# Replacements in a minibinder for a Cro/C1-type HTH protein

The target is a Cro/C1-type HTH DNA-binding domain-containing protein from Filimonas zeae.

Target sequence: MITEPPFSTAKKLIDSGHIQNIKDLLDTVPKTRLARAMKTAPERFNKLIENPPLFTFEDAYKIADLIGVDERTLVLIIHEEKVRQQQFKEKAQKTKTKK

Starting binder sequence: NEKEKFLELLEKVKKSKIAEEIKKIAKEIGVDDEEELKIVVDNALLKYVDLRLFKGLSEEEAKKRVKKYIEEFYEYYLEIQ

Computed backbone of the complex, before any changes:
């Protein structure tokens, strides 16, 4: 667990319910700081952020352990983003349907 | 509490024979790499739990839909590589 800002700030905001998605997490903990703390290559971490379904449970657990929050909370935060992206793709496909 | 029910079922499913069945389905579809298997199986487990809790499907019906989901997900995965 990292006890300094911005990780300590992210812990408080997750525990209070103010961070509920990946975007708000990354607005609090810059992706370069998070990637470095996870010991993940920046290119790989960018790919995960751009494509949330690539996140495994293990990835979520690492983030949760670094921040000091419940591992299941991170699984939900990431899953919610996966569902949001899938719903967006389905709507975009429907709006491109011929008349 | 839907979030707690979701997490409770997910933990049970991860430890069950259903997780092993999903892994076998992924391998049959052609997911042979261990890193790819982790990604595909984790997403399939989440889909399975969604189907059981929010669509009310039986275990058999949820497994059938998860098989189709794995096929579609793996196609997506290969596209973004």
């Amino acid at each position: 667990m990292i006890t300094e800002p911005p990780f300590s700030t992210a812990k408080k905001l997750i525990d209070s319910g103010h961070i509920q998605n990946i975007k708000d997490l990354l607005d609090t903990v810059p992706k370069t700081r998070l990637a470095r703390a996870m010991k993940t290559a920046p290119e790989r971490f960018n790919k995960l952020i751009e494509n949330p379904p690539l996140f495994t449970f293990e990835d979520a657990y690492k983030i949760a352990d670094l921040i000091g929050v419940d591992e299941r909370t991170l699984v939900l935060i990431i899953h919610e983003e996966k569902v949001r992206q899938q719903q967006f793709k389905e709507k975009a496909q429907k709006t491109k349907t011929k008349k | 509490n839907e979030k707690e029910k979701f997490l409770e079922l997910l933990e049970k499913v991860k430890k069950s024979k259903i997780a092993e069945e999903i892994k076998k389905i992924a391998k049959e579809i052609g997911v042979d790499d261990e890193e790819e298997l982790k990604i595909v199986v984790d997403n399939a487990l989440l889909k399975y739990v969604d189907l059981r809790l929010f669509k009310g499907l039986s275990e058999e019906e949820a497994k059938k839909r998860v098989k189709k989901y794995i096929e579609e997900f793996y196609e997506y995965y290969l596209e973004i590589q």

All structures and binding effects described here are computed predictions, not measurements.

## Around the target's Pro53 and Phe57

Q: Binder Asp42 rests against target Thr56 and Phe57 and hydrogen-bonds to the Phe57 backbone. What does D42S do?

A: The variant is predicted to bind more weakly than the start. Serine still touches Phe57 but loses Thr56 and the hydrogen bond, probably because it is too short.

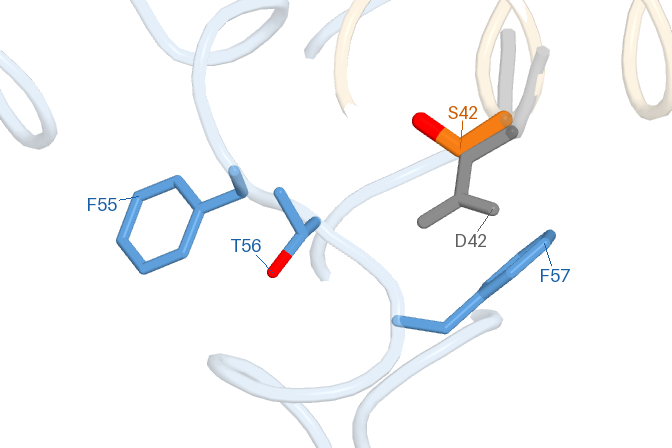
D42S beside target Phe55, Thr56 and Phe57, with the old side chain gray, the new one orange and the target blue. These views use one predicted model apiece and draw its polar contacts as dashes; the text follows the consensus of the predictions, so the two can differ.

Q: Binder Leu7 touches target Arg72 and Leu76, Asn43 hydrogen-bonds to target Lys82 and the Pro53 backbone, and Phe73 lies on Pro53. How does L7Y+N43F+F73V fare?

A: Predicted binding is far weaker, and no reliable pose emerges. Phenylalanine cannot make Asn43's side-chain hydrogen bonds, though any of the replacements could be responsible.

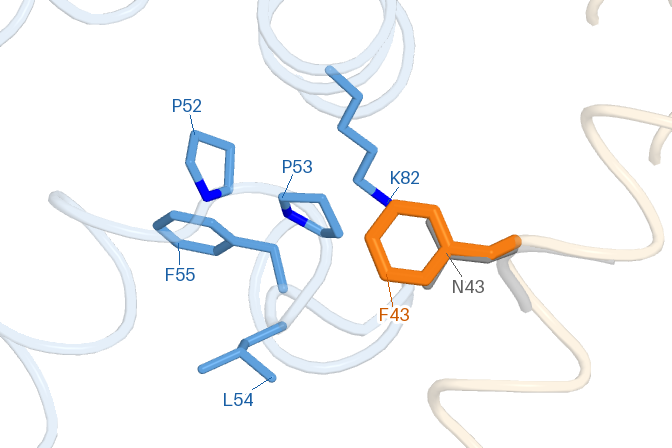
N43F, overlaid on the earlier pose, near target Pro53, Leu54 and Lys82.

Q: Binder Tyr76 also lies on target Pro53. What about Y76W?

A: This variant is predicted to bind more tightly and becomes the running best. Tryptophan reaches target Asn51 and Leu54 as well as Pro53, so its broader ring probably covers this patch more fully.

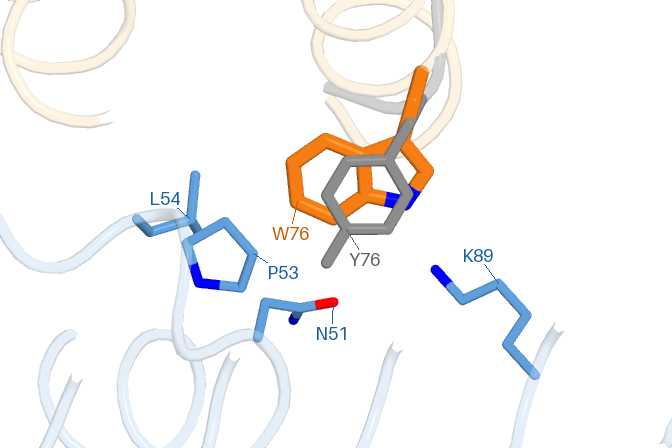
Y76W with target Asn51, Pro53 and Leu54.

## Binder helices 3 and 4

Q: Binder Leu45 grazes target Phe57, Asp50 hydrogen-bonds to target His79, and Ile80 sits against target Asn51 and Leu54. What follows from adding L45I+D50K+I80V?

A: Tighter binding is predicted, and the running best takes on all three. Ile45 still grazes Phe57, Lys50 leans on His79, and Val80 only brushes target Lys47 and Asn51. Binder Asp42 gains contact with target Thr56, while binder Phe6 and Leu46 leave His79. These contacts do not readily explain the gain.

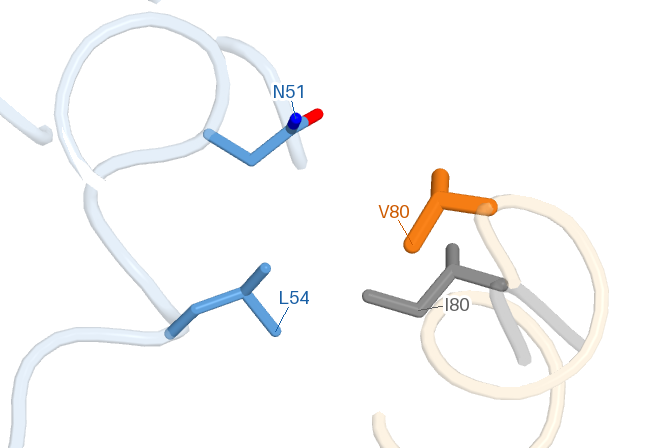
I80V near target Asn51 and Leu54.

Q: Binder Lys38 forms a salt bridge with target Glu58, Ile45 grazes target Phe57, and Glu75 has no lasting target contact. How does K38F+I45V+E75K compare?

A: It is predicted to bind more weakly than the running best. The pose shifts, and binder Phe6 regains target His79. Phe38 merely brushes target Thr56, and Val45 and Lys75 hold no contact. A ring may suit this polar spot poorly, but its effect is not isolated.

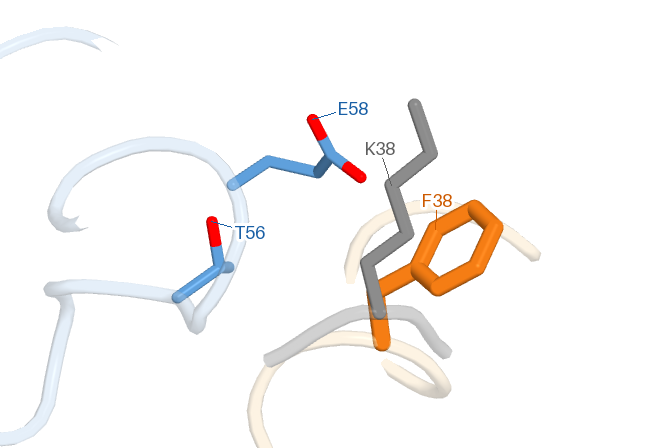
K38F near target Thr56 and Glu58.

Q: Binder Phe6 rests on target Leu76, while Arg65 and Glu75 have no steady partner on the target. What happens with F6T+R65F+E75L?

A: The variant is predicted to bind much more weakly, with no dependable pose. Losing Phe6's ring could matter, as could swapping charged side chains for greasy ones.

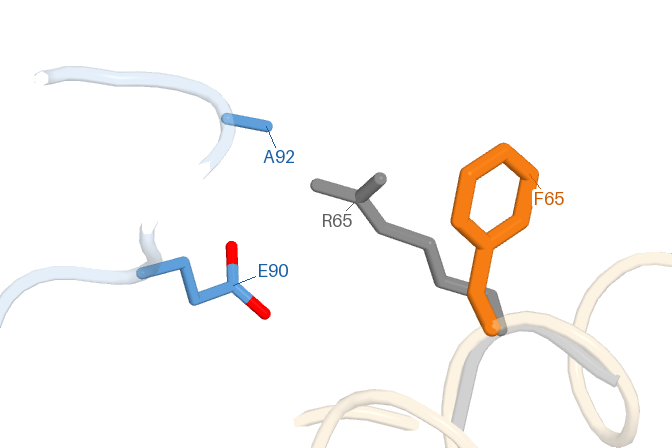
R65F, overlaid on the earlier pose, with target Glu90 and Ala92.

## The target's Arg72 and Glu58

Q: Binder Glu8 has no steady target contact, Lys14 touches target Phe57 and hydrogen-bonds to target Tyr61, and Lys38 pairs with target Glu58. What does E8D+K14L+K38E bring?

A: The variant is predicted to bind more tightly and is now the running best. Leu14 keeps Phe57 without the Tyr61 bond, and Glu38 trades Glu58 for target Thr56. Binder Asp8 and Glu11 form salt bridges with target Arg72, binder Lys3 pairs with target Glu80, and binder Phe6 regains target His79. The new charge pairs along helix 1 plausibly outweigh the lost bonds, though no single replacement can be credited.

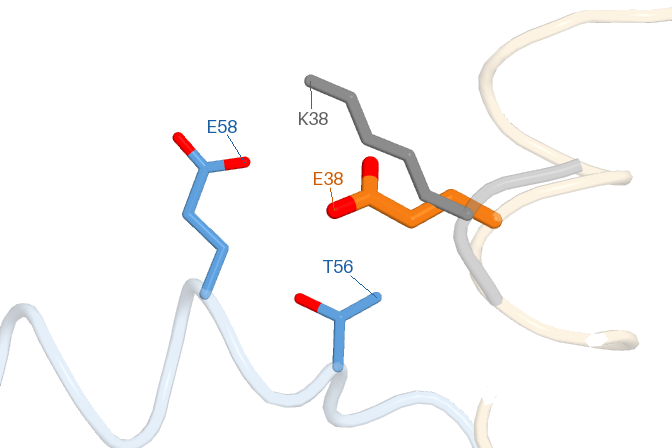
K38E near target Thr56 and Glu58.

Q: Binder Glu4 brushes target Arg72, Glu11 pairs with it, and Tyr69 makes no steady target contact. What comes of E4W+E11D+Y69S?

A: Much weaker binding is predicted. Asp11 keeps the salt bridge, and Trp4 and Ser69 find no partner. The pose shifts, with binder Asp8 losing Arg72 and binder Phe6 losing target His79. The shorter acid may require a different placement of helix 1, or the other replacements may disturb the binder.

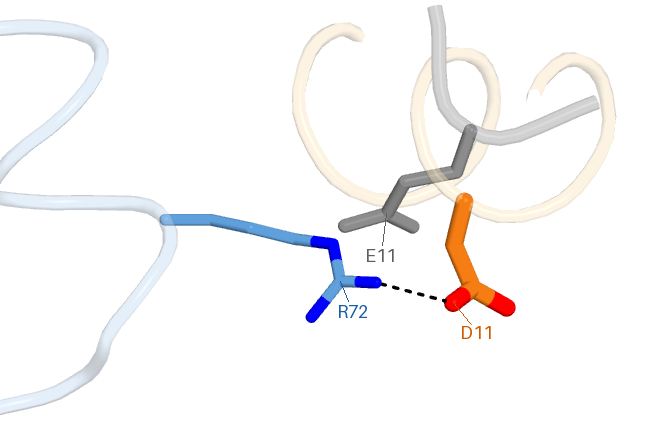
E11D beside target Arg72.

## The rim of the interface

Q: Binder Lys24 and Phe54 have no lasting target contact, and Val80 brushes target Lys47 and Asn51. Where does K24E+F54Y+V80I lead?

A: Predicted binding is about the same, so the running best stands. Glu24 and Tyr54 remain unengaged, and Ile80 again rests on target Asn51 and Leu54. That extra contact apparently adds little.

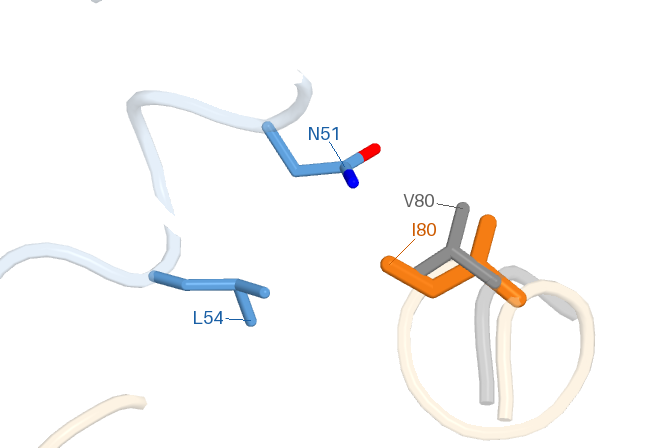
V80I near target Asn51 and Leu54.

Q: Binder Glu38 touches target Thr56, Lys50 leans on target His79, and Trp76 covers target Asn51, Pro53 and Leu54. What is the effect of E38K+K50D+W76F?

A: This variant is predicted to bind far more weakly. Lys38 and Asp50 recover their original bonds to target Glu58 and His79, but Phe76 reaches only Pro53, and binder Leu10 loses target Phe57. Restored polar bonds seem not to make up for reduced packing.

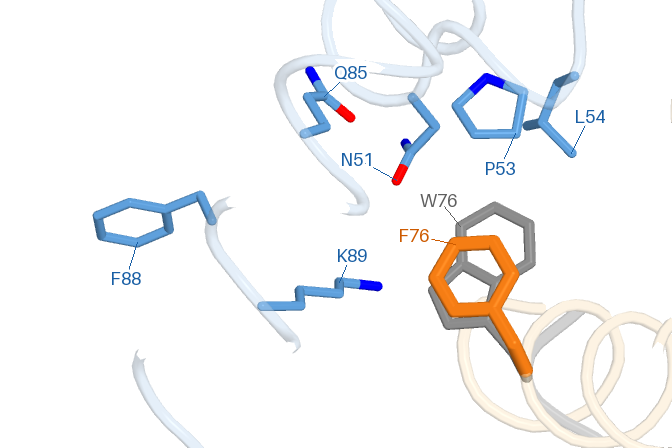
W76F with target Asn51, Pro53, Leu54 and Phe88.

## The nonpolar face and its polar neighbours

Q: Binder Phe6 lies on target Leu76 and His79, Leu7 on target Arg72, Val75 and Leu76, and Glu72 grazes target Lys96. How does F6M+L7W+E72Q do?

A: Binding is predicted to be much weaker. Met6 hardly reaches its partners, Trp7 loses Leu76, Gln72 holds no contact, and binder Asp8 parts from Arg72. Side-chain shape seems to matter here as well as greasiness.

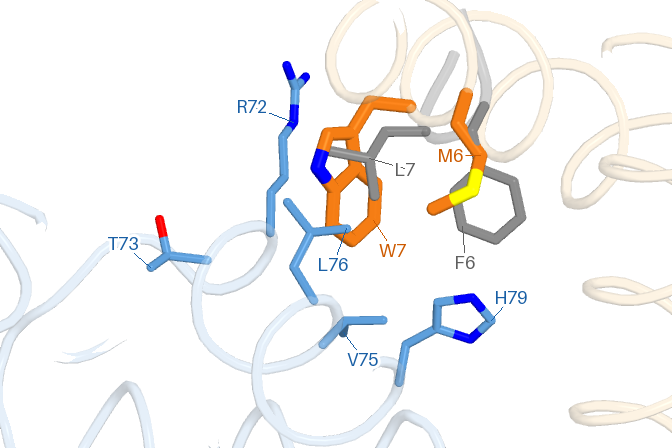
L7W and F6M against target Arg72, Val75, Leu76 and His79.

Q: Binder Leu10 and Leu46 both press on target Phe57, and Gln81 brushes target Lys47 and Leu54. What about L10H+L46S+Q81L?

A: The prediction is far weaker binding, without a trustworthy pose. Polar side chains probably make poor neighbours for the Phe57 ring, though Leu81 may contribute.

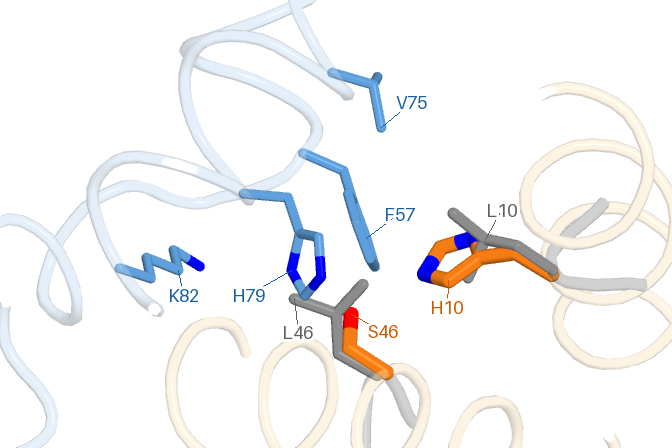
L46S and L10H, overlaid on the earlier pose, near target Phe57, Val75 and His79.

Q: Binder Glu11 pairs with target Arg72, Asp42 touches target Thr56 and bonds to the Phe57 backbone, and Phe73 lies on target Pro53. What does E11D+D42N+F73M do?

A: It is predicted to bind much more weakly. Met73 keeps Pro53, but Asp11 only grazes Arg72, and Asn42 loses Thr56 and the backbone bond. Binder Lys3 and Asp8 also lose their salt bridges. Asparagine is about aspartate's size, so position 42 may need charge as well as reach.

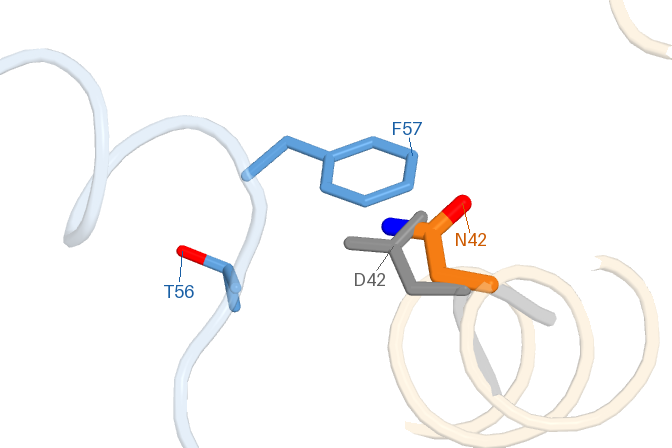
D42N beside target Thr56 and Phe57.

Q: Binder Phe6 contacts target Leu76 and His79. What does the added hydroxyl of F6Y do?

A: On its own, it makes predicted binding far weaker. Tyr6 touches and hydrogen-bonds to His79 but leaves Leu76, suggesting that the nonpolar contact is worth more than the new bond.

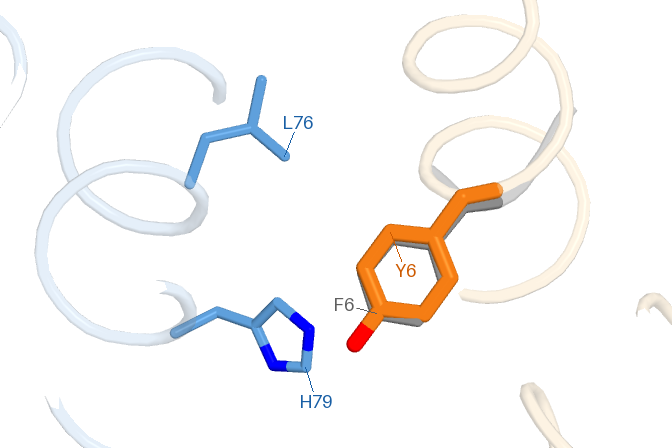
F6Y with target Leu76 and His79.

Q: Binder Glu11 pairs with target Arg72, Glu38 touches target Thr56, and Phe73 rests on target Pro53. How does E11Q+E38L+F73L turn out?

A: The variant is predicted to bind far more weakly. Each new residue only skims its old partner, and uncharged Gln11 cannot form a salt bridge. Binder Asn43 gains packing on Pro53 and target Lys82, but binder Lys3 loses target Glu80 and binder Leu10 loses target Phe57. The cost is probably shared.

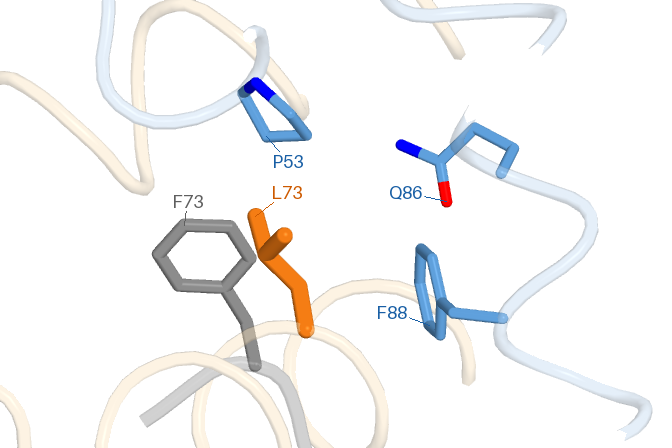
F73L near target Pro53 and Phe88.

Q: Binder Leu7 touches target Arg72, Val75 and Leu76, Glu11 pairs with Arg72, and Trp76 spans target Asn51, Pro53 and Leu54. What follows from L7V+E11D+W76I?

A: A large drop in binding strength is predicted, and the pose moves. Asp11 keeps its salt bridge, but binder Lys3 and Asp8 lose theirs. Val7 retains only Arg72, and Ile76 meets target Phe88 and Ala92 instead. The smaller side chains probably cannot hold the earlier arrangement.

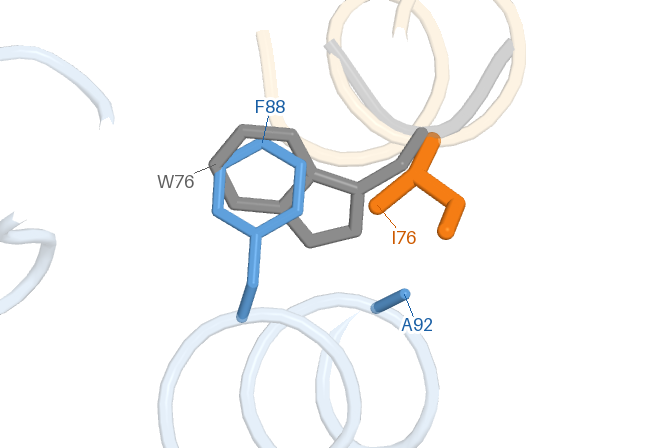
W76I, with the old binder overlaid on the new pose, near target Phe88 and Ala92.

Q: Binder Asp42 bonds to the target's Phe57 backbone, Tyr69 has no steady target contact, and Trp76 covers the target's Pro53 patch. What comes of D42A+Y69R+W76M?

A: Far weaker binding is predicted, with no settled pose. Alanine cannot make the side-chain hydrogen bond and methionine lacks a broad ring, so both likely contribute.

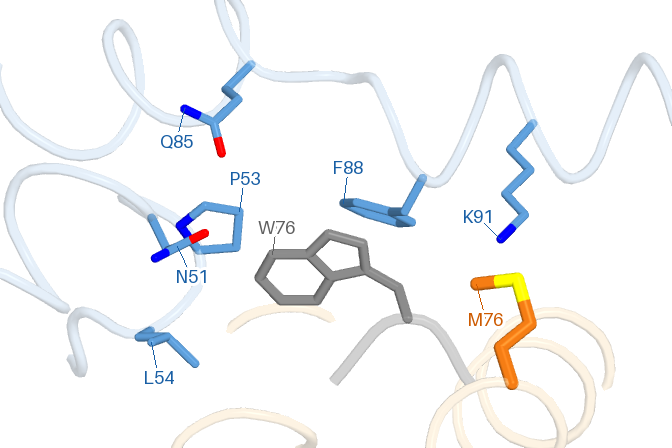
W76M, overlaid on the earlier pose, near target Asn51, Pro53 and Leu54.

## What this target wants

The overall best carries E8D+K14L+K38E+L45I+D50K+Y76W+I80V. It has a confidently modelled interface and is predicted to bind far more tightly than the start.

Final binder sequence: NEKEKFLDLLEKVLKSKIAEEIKKIAKEIGVDDEEELEIVVDNAILKYVKLRLFKGLSEEEAKKRVKKYIEEFYEWYLEVQ

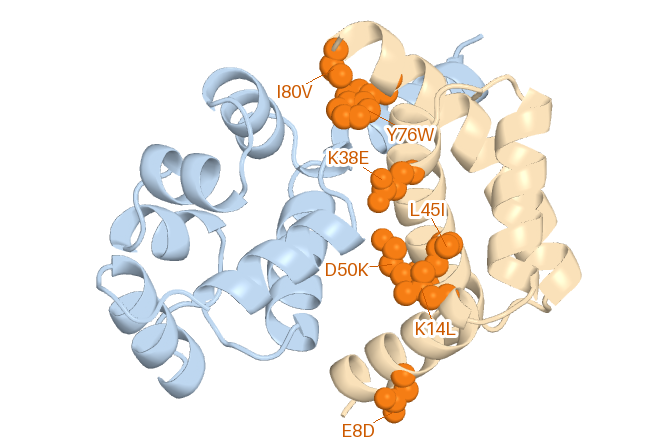
The final complex, with the target pale blue, the binder pale orange and side chains that differ from the start as orange spheres.

The predictions favor well-fitted nonpolar side chains in three places. Binder Trp76, Phe73, Tyr77 and Ile39 cover target Pro53 and Leu54. Binder Leu10, Leu14 and Leu46 surround target Phe57. Binder Phe6 and Leu7 lie on target Leu76.

Among polar contacts, they favor binder Asp42 and Asn43 bonding to the target backbone, Asp8 and Glu11 facing target Arg72, and Lys3 facing target Glu80. Binder Glu38 and Lys50 arrive with predicted gains, while position 80 appears to accept valine or isoleucine.

The evidence is clearest for Trp76, Asp42 and Phe6, each probed by a lone replacement; the rest comes from combinations or modelled contacts. The predictions argue against shrinking Trp76, replacing Asp42, shortening or neutralizing Glu11, making the leucines on Phe57 polar, or trading Phe6's packing for a hydrogen bond.